Scientist: The target is the type IV pilus assembly protein PilZ from Oleidesulfovibrio.

Target sequence: MHRVCLDLPEDLLGAVQRLAGKDGVSTPVWMVRTLRERIAAEDERMSADRRRHPRIPVGLKGSIRMNGSGVTSAAGVHDVSLGGVWLSVGQPHGQEPDVTALLQRGAVFELVFSLPGGGRPVLLHCQVVRRSAGEKAHVGARLLTAEWNSLNGLHAFVERSVAAAGEVNSV

Starting minibinder: SKEELKEYMNKKFEEDQDKISKFSKEQQKYLIALFELALNLAENGEEDDAREIFKAYQDEYYEYVKEQ

Colleague: All structures here are computed, and every verdict on binding comes from those models rather than from measurement.

Scientist: In the binder's second helix, Asn40 hydrogen-bonds to the target's Ser63. What does leucine in its place do?

Colleague: Predicted affinity is essentially unchanged. Leucine rests against Ser63 without the hydrogen bond, so that bond seems dispensable. We keep the starting design.

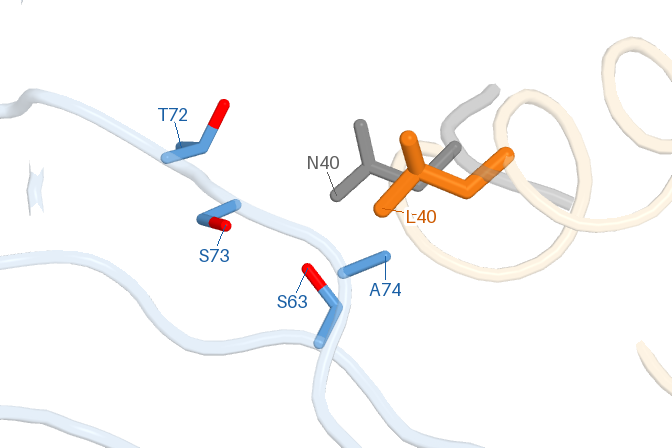
Leucine in place of Asn40 near Ser63 and Ala74, with the old side chain gray, the new one orange and target residues blue. Only one of the repeated predictions is pictured each time, with dashes for its possible hydrogen bonds; a bond that most other predictions lack is treated as absent in the text.

Scientist: On the same helix, Tyr30 lies against the target's Arg120 and Leu123 and hydrogen-bonds to the backbone of Pro121. What about tryptophan?

Colleague: That is predicted to be severely damaging, and the binder has no reliable placement. The larger ring may not fit, and it lacks tyrosine's hydroxyl.

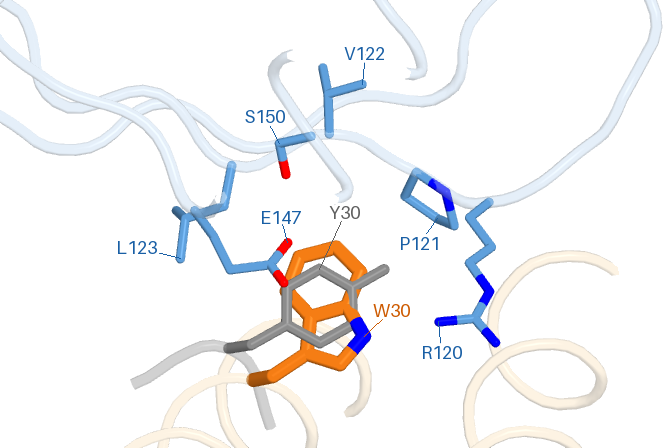
Tryptophan in place of Tyr30, with the target's Arg120, Pro121 and Leu123.

Scientist: A turn along, Ala33 touches the target's Val112 and Leu123. Suppose it becomes leucine?

Colleague: The variant ranks far lower, with no convincing model of the complex. The helix probably sits too close to the target here to admit leucine.

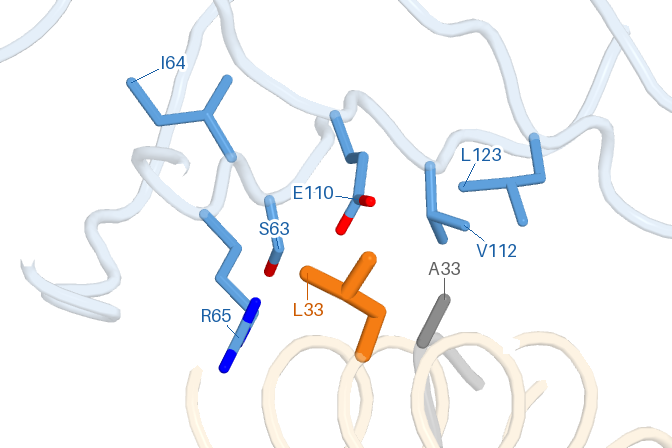
Leucine in place of Ala33, with the target's Val112 and Leu123.

Scientist: Take histidine in place of Lys29, which grazes the target's Glu110 and Leu123, together with glutamate in place of Leu41, which leans on its Lys61.

Colleague: The pair is predicted to destabilize the complex greatly, leaving the binder's position uncertain. Glutamate might be unwelcome near the binder's acidic Glu46 and Asp49, but either mutation could be responsible.

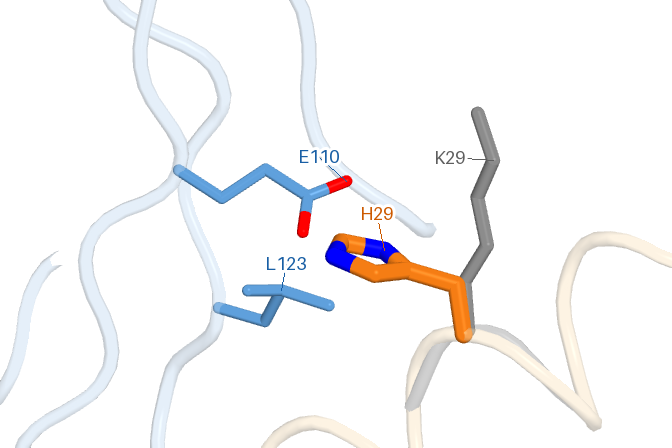
Histidine in place of Lys29, overlaid on the earlier design's pose, with the target's Glu110 and Leu123.

Scientist: How does histidine do in place of Tyr30, against the target's Arg120, Pro121 and Leu123?

Colleague: Predicted affinity is much lower, and no dependable arrangement emerges. With both a smaller and a larger ring faring badly, tyrosine's particular reach and backbone hydrogen bond probably matter.

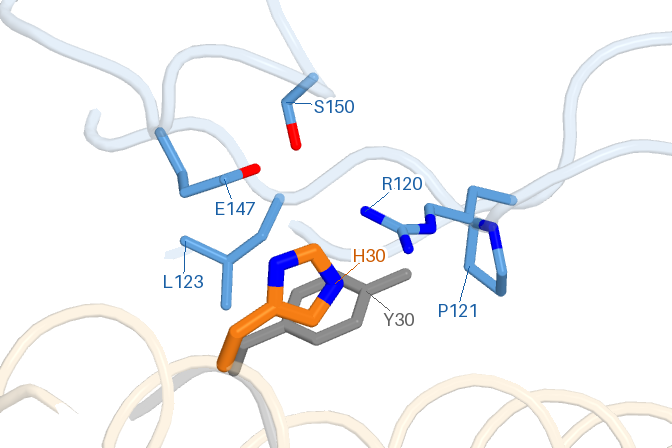
Histidine in place of Tyr30, with the target's Arg120, Pro121 and Leu123.

Scientist: In the binder's third helix, Glu60 forms a salt bridge with the target's Arg120. What happens with phenylalanine?

Colleague: It is predicted to diminish binding sharply, and the model cannot place the binder with confidence. A ring can stack on arginine, but apparently that cannot replace the charge pairing.

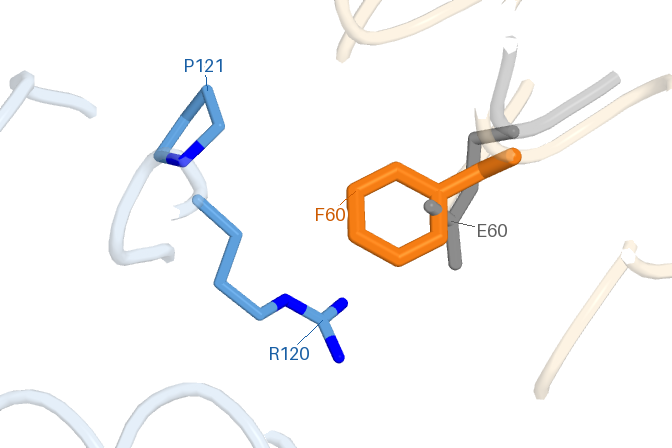
Phenylalanine in place of Glu60, with the target's Arg120 and Pro121.

Scientist: The binder's Leu37 covers Gly62, Ser63 and Val112 on the target's strands. And histidine there?

Colleague: That is predicted to boost binding greatly, and it becomes the current lead. His37 keeps those contacts and adds a hydrogen bond to Ser63. Glycine has no side chain, so a flat ring may settle well over this patch.

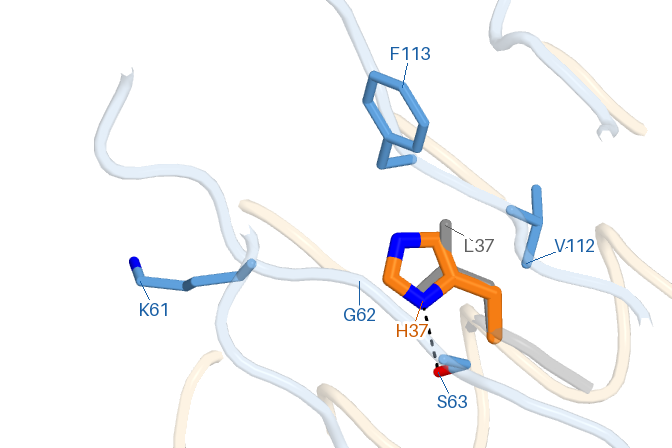
Histidine in place of Leu37, with the target's Gly62, Ser63 and Val112.

Scientist: On that lead, consider serine in place of Lys29, at the fringe of the target's Glu110 and Leu123, plus valine in place of Leu41, against its Lys61.

Colleague: This variant ranks much lower. Neither shorter side chain keeps a lasting hold on the target, and the binder's Glu36 stops leaning on Arg65, although its Glu26 and Tyr30 gain contacts with the target's Trp148 and Glu147, respectively. Lost reach may be the cause, but the two mutations cannot be separated.

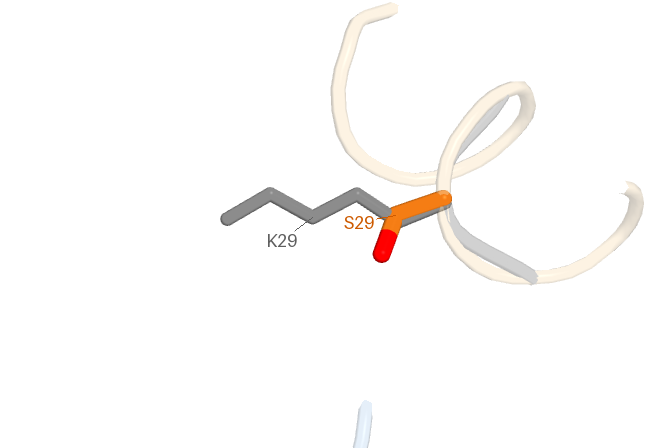
Serine in place of Lys29, with the old binder overlaid on the new pose and no target residue near enough to draw.

Scientist: In the current lead, Ala33 touches the target's Leu123. What if it is histidine?

Colleague: Predicted affinity is lower. His33 reaches Arg65, Glu110, Val112 and Leu123 and hydrogen-bonds to Glu110, while the binder's Glu36 loses its packing on Arg65. The added bulk may cost more than the new contacts return.

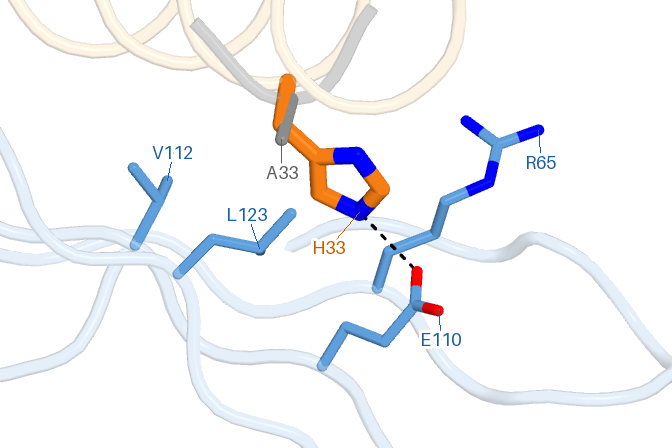
Histidine in place of Ala33, with the target's Arg65, Glu110, Val112 and Leu123.

Scientist: What about methionine in place of Ala56, which meets the target's Pro121 from the third helix?

Colleague: It is predicted to be tolerated, without a gain, so alanine stays. Methionine still touches just Pro121, suggesting there is room but little more to grip.

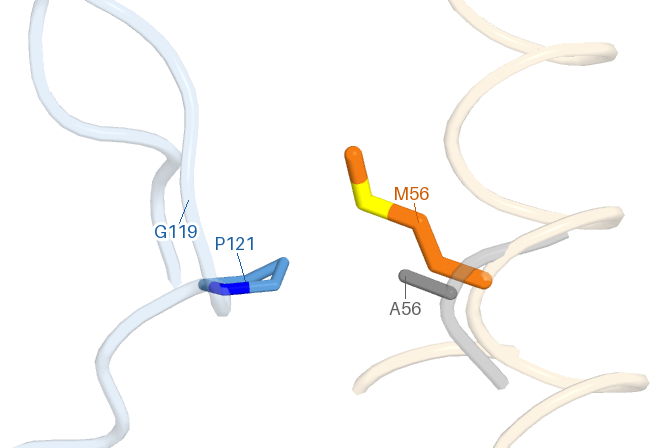
Methionine in place of Ala56, with the target's Gly119 and Pro121.

Scientist: And glutamine in place of Ala33, beside the target's Leu123?

Colleague: That is predicted to destabilize the complex markedly. Gln33 touches Leu123 and hydrogen-bonds to Glu110, but other contacts shift: the binder's Asn40 gains Thr72, while its Tyr30 loses packing on Pro121 and its Glu26 on Glu147. Leucine, histidine and glutamine all fare worse than alanine, which points to a size limit.

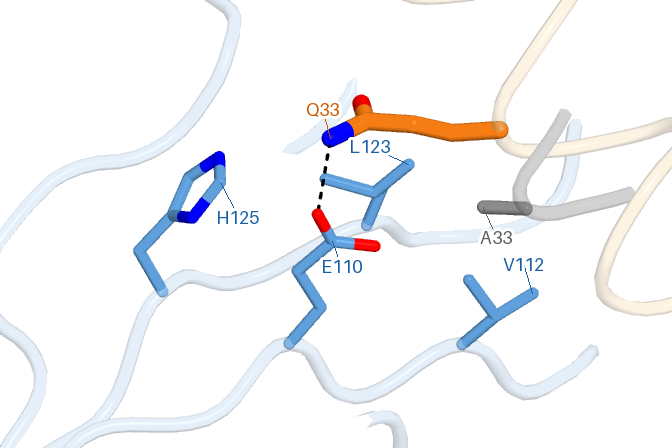
Glutamine in place of Ala33, with the target's Glu110, Val112 and Leu123.

Scientist: Glu43, late in the second helix, only brushes the target's Glu96. Does aspartate change anything?

Colleague: The ranking hardly moves, and the lead stands. Asp43 makes no persistent contact, so this position probably contributes little.

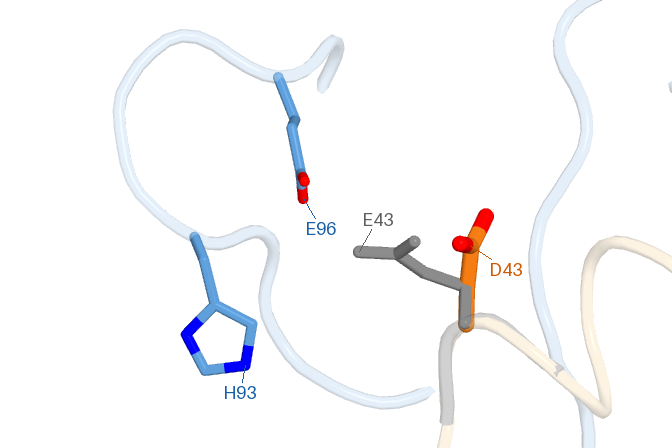
Aspartate in place of Glu43, with the target's His93 and Glu96.

Scientist: Now combine leucine in place of Asn40, the hydrogen-bond partner of the target's Ser63, with tyrosine in place of Glu60, which pairs with its Arg120.

Colleague: Together they are predicted to diminish binding. Leu40 meets Ser73 and Ala74, and Tyr60 lies against Arg120 without a salt bridge, though the binder's Glu63 forms one instead. Its Tyr30 also loses Arg120, and its Leu41 loses Lys61. Position 60 is the likelier cause, since leucine at 40 was neutral alone, albeit in the starting design.

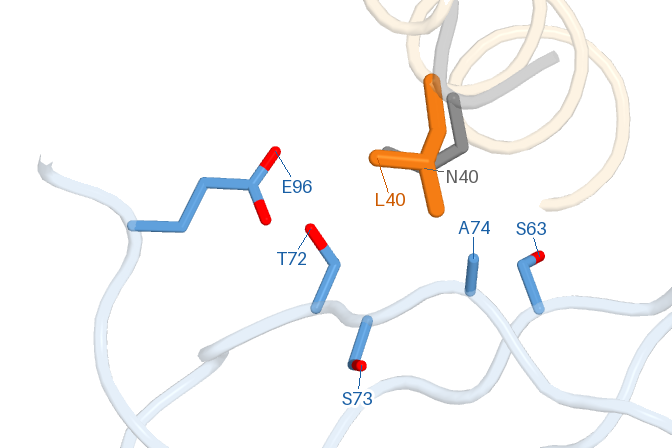
Leucine in place of Asn40, with the target's Ser63, Ser73 and Ala74.

Scientist: His37 covers the target's Gly62, Ser63 and Val112, hydrogen-bonding to the serine. How does phenylalanine compare?

Colleague: It ranks about level, so histidine remains. Phe37 lacks the hydrogen bond but extends onto Lys61 and Phe113. Either broader packing compensates, or the flat ring is what matters most.

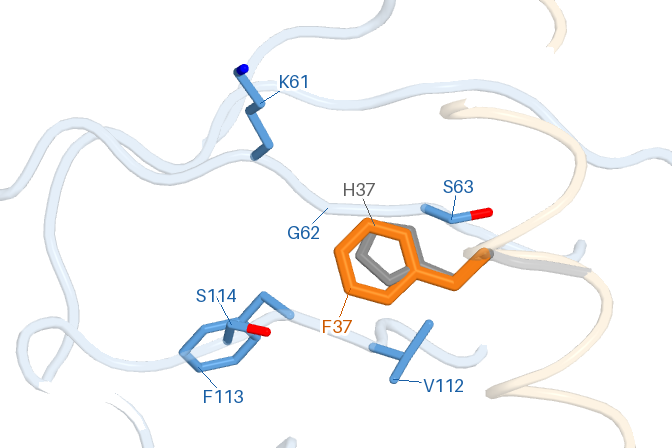
Phenylalanine in place of His37, with the target's Lys61, Gly62, Ser63, Val112 and Phe113.

Scientist: What about arginine in place of Lys29, which skims the target's Glu110 and Leu123, along with isoleucine in place of Asn40, hydrogen-bonded to its Ser63?

Colleague: The combination is predicted to be advantageous and becomes the current lead. Arg29 forms a salt bridge with Glu110, despite the nearby positive charge of Arg65. Ile40 rests on Ala74, and the binder's Ile53 now meets Pro121. Both charge pairing and nonpolar contact could help, but neither mutation is tested alone.

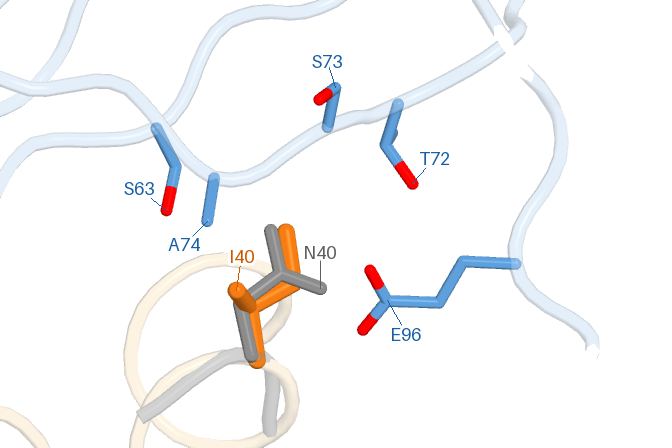
Isoleucine in place of Asn40, with the target's Ser63, Thr72, Ser73 and Ala74.

Scientist: With Arg29 paired to the target's Glu110, what does tyrosine in its place do?

Colleague: Predicted affinity stays about the same, and arginine is retained. Tyr29 hydrogen-bonds to Glu110 and His125 and lies against Leu123 and His125. Those contacts may offset the lost salt bridge, so positive charge seems optional.

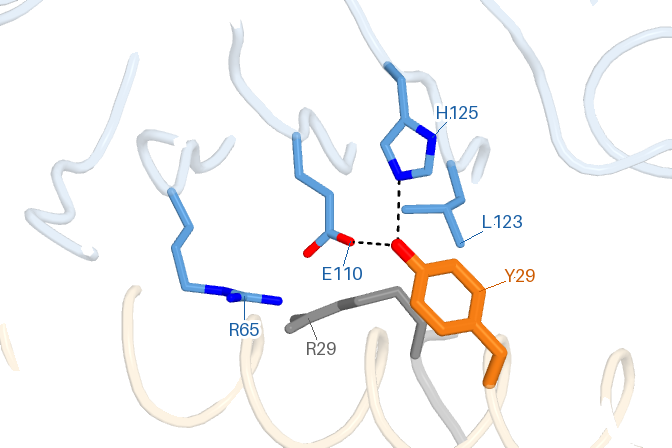
Tyrosine in place of Arg29, with the target's Arg65, Glu110, Leu123 and His125.

Scientist: In the third helix, Asp49 forms a salt bridge with the target's Lys61. And glutamate in its place?

Colleague: It is predicted to be tolerated, with no benefit, so aspartate stays. Glu49 keeps the bridge and adds packing on Lys61, suggesting that either length serves.

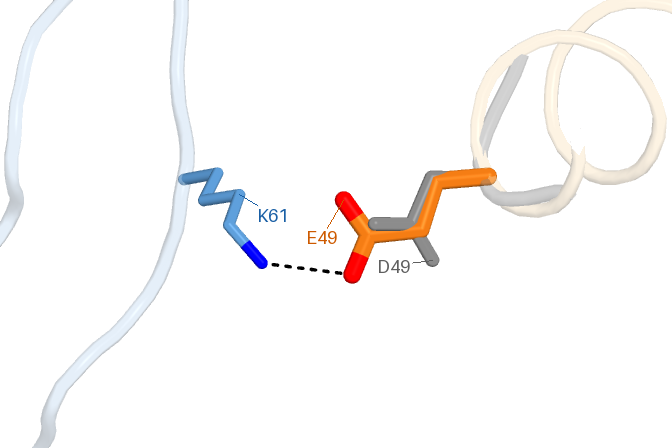
Glutamate in place of Asp49, with the target's Lys61.

Scientist: Which design is best overall?

Colleague: The one with arginine in place of Lys29, histidine in place of Leu37 and isoleucine in place of Asn40. It ranks far higher than the start, and its interface is predicted with confidence.

Its sequence is: SKEELKEYMNKKFEEDQDKISKFSKEQQRYLIALFEHALILAENGEEDDAREIFKAYQDEYYEYVKEQ

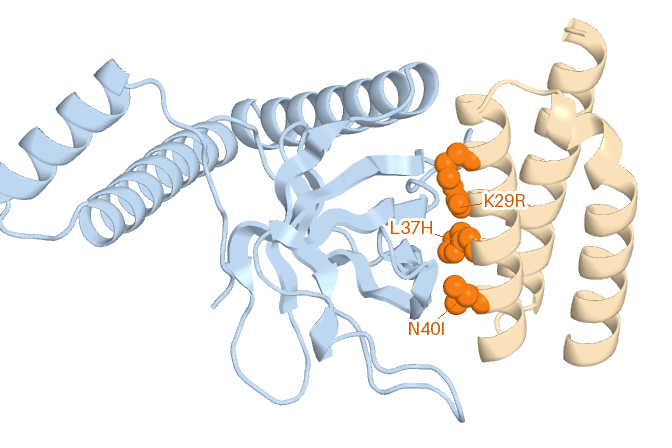
The final complex, with the target pale blue, the binder pale orange and the side chains that differ from the start as orange spheres.

Scientist: So what does this target want from a binder?

Colleague: The predictions favor a helix lying close against the target's strands, with tyrosine at binder position 30 engaging Arg120, Pro121 and Leu123, a small alanine at 33, and a flat histidine or phenylalanine ring at 37 over Gly62, Ser63 and Val112. Arginine or tyrosine at 29 suits Glu110, in designs that also have isoleucine at 40 on Ala74.

Around that core, the best model has nonpolar residues at 34, 53 and 56 against Pro121, and acidic residues facing the target's basic ones: Glu60 with Arg120, Glu36 with Arg65, and Glu46 and Asp49 with Lys61. The predictions argue against bulk at 33, other rings at 30 and trading Glu60 for an aromatic residue. Leu41 is probably best kept too, though it is only ever changed alongside position 29.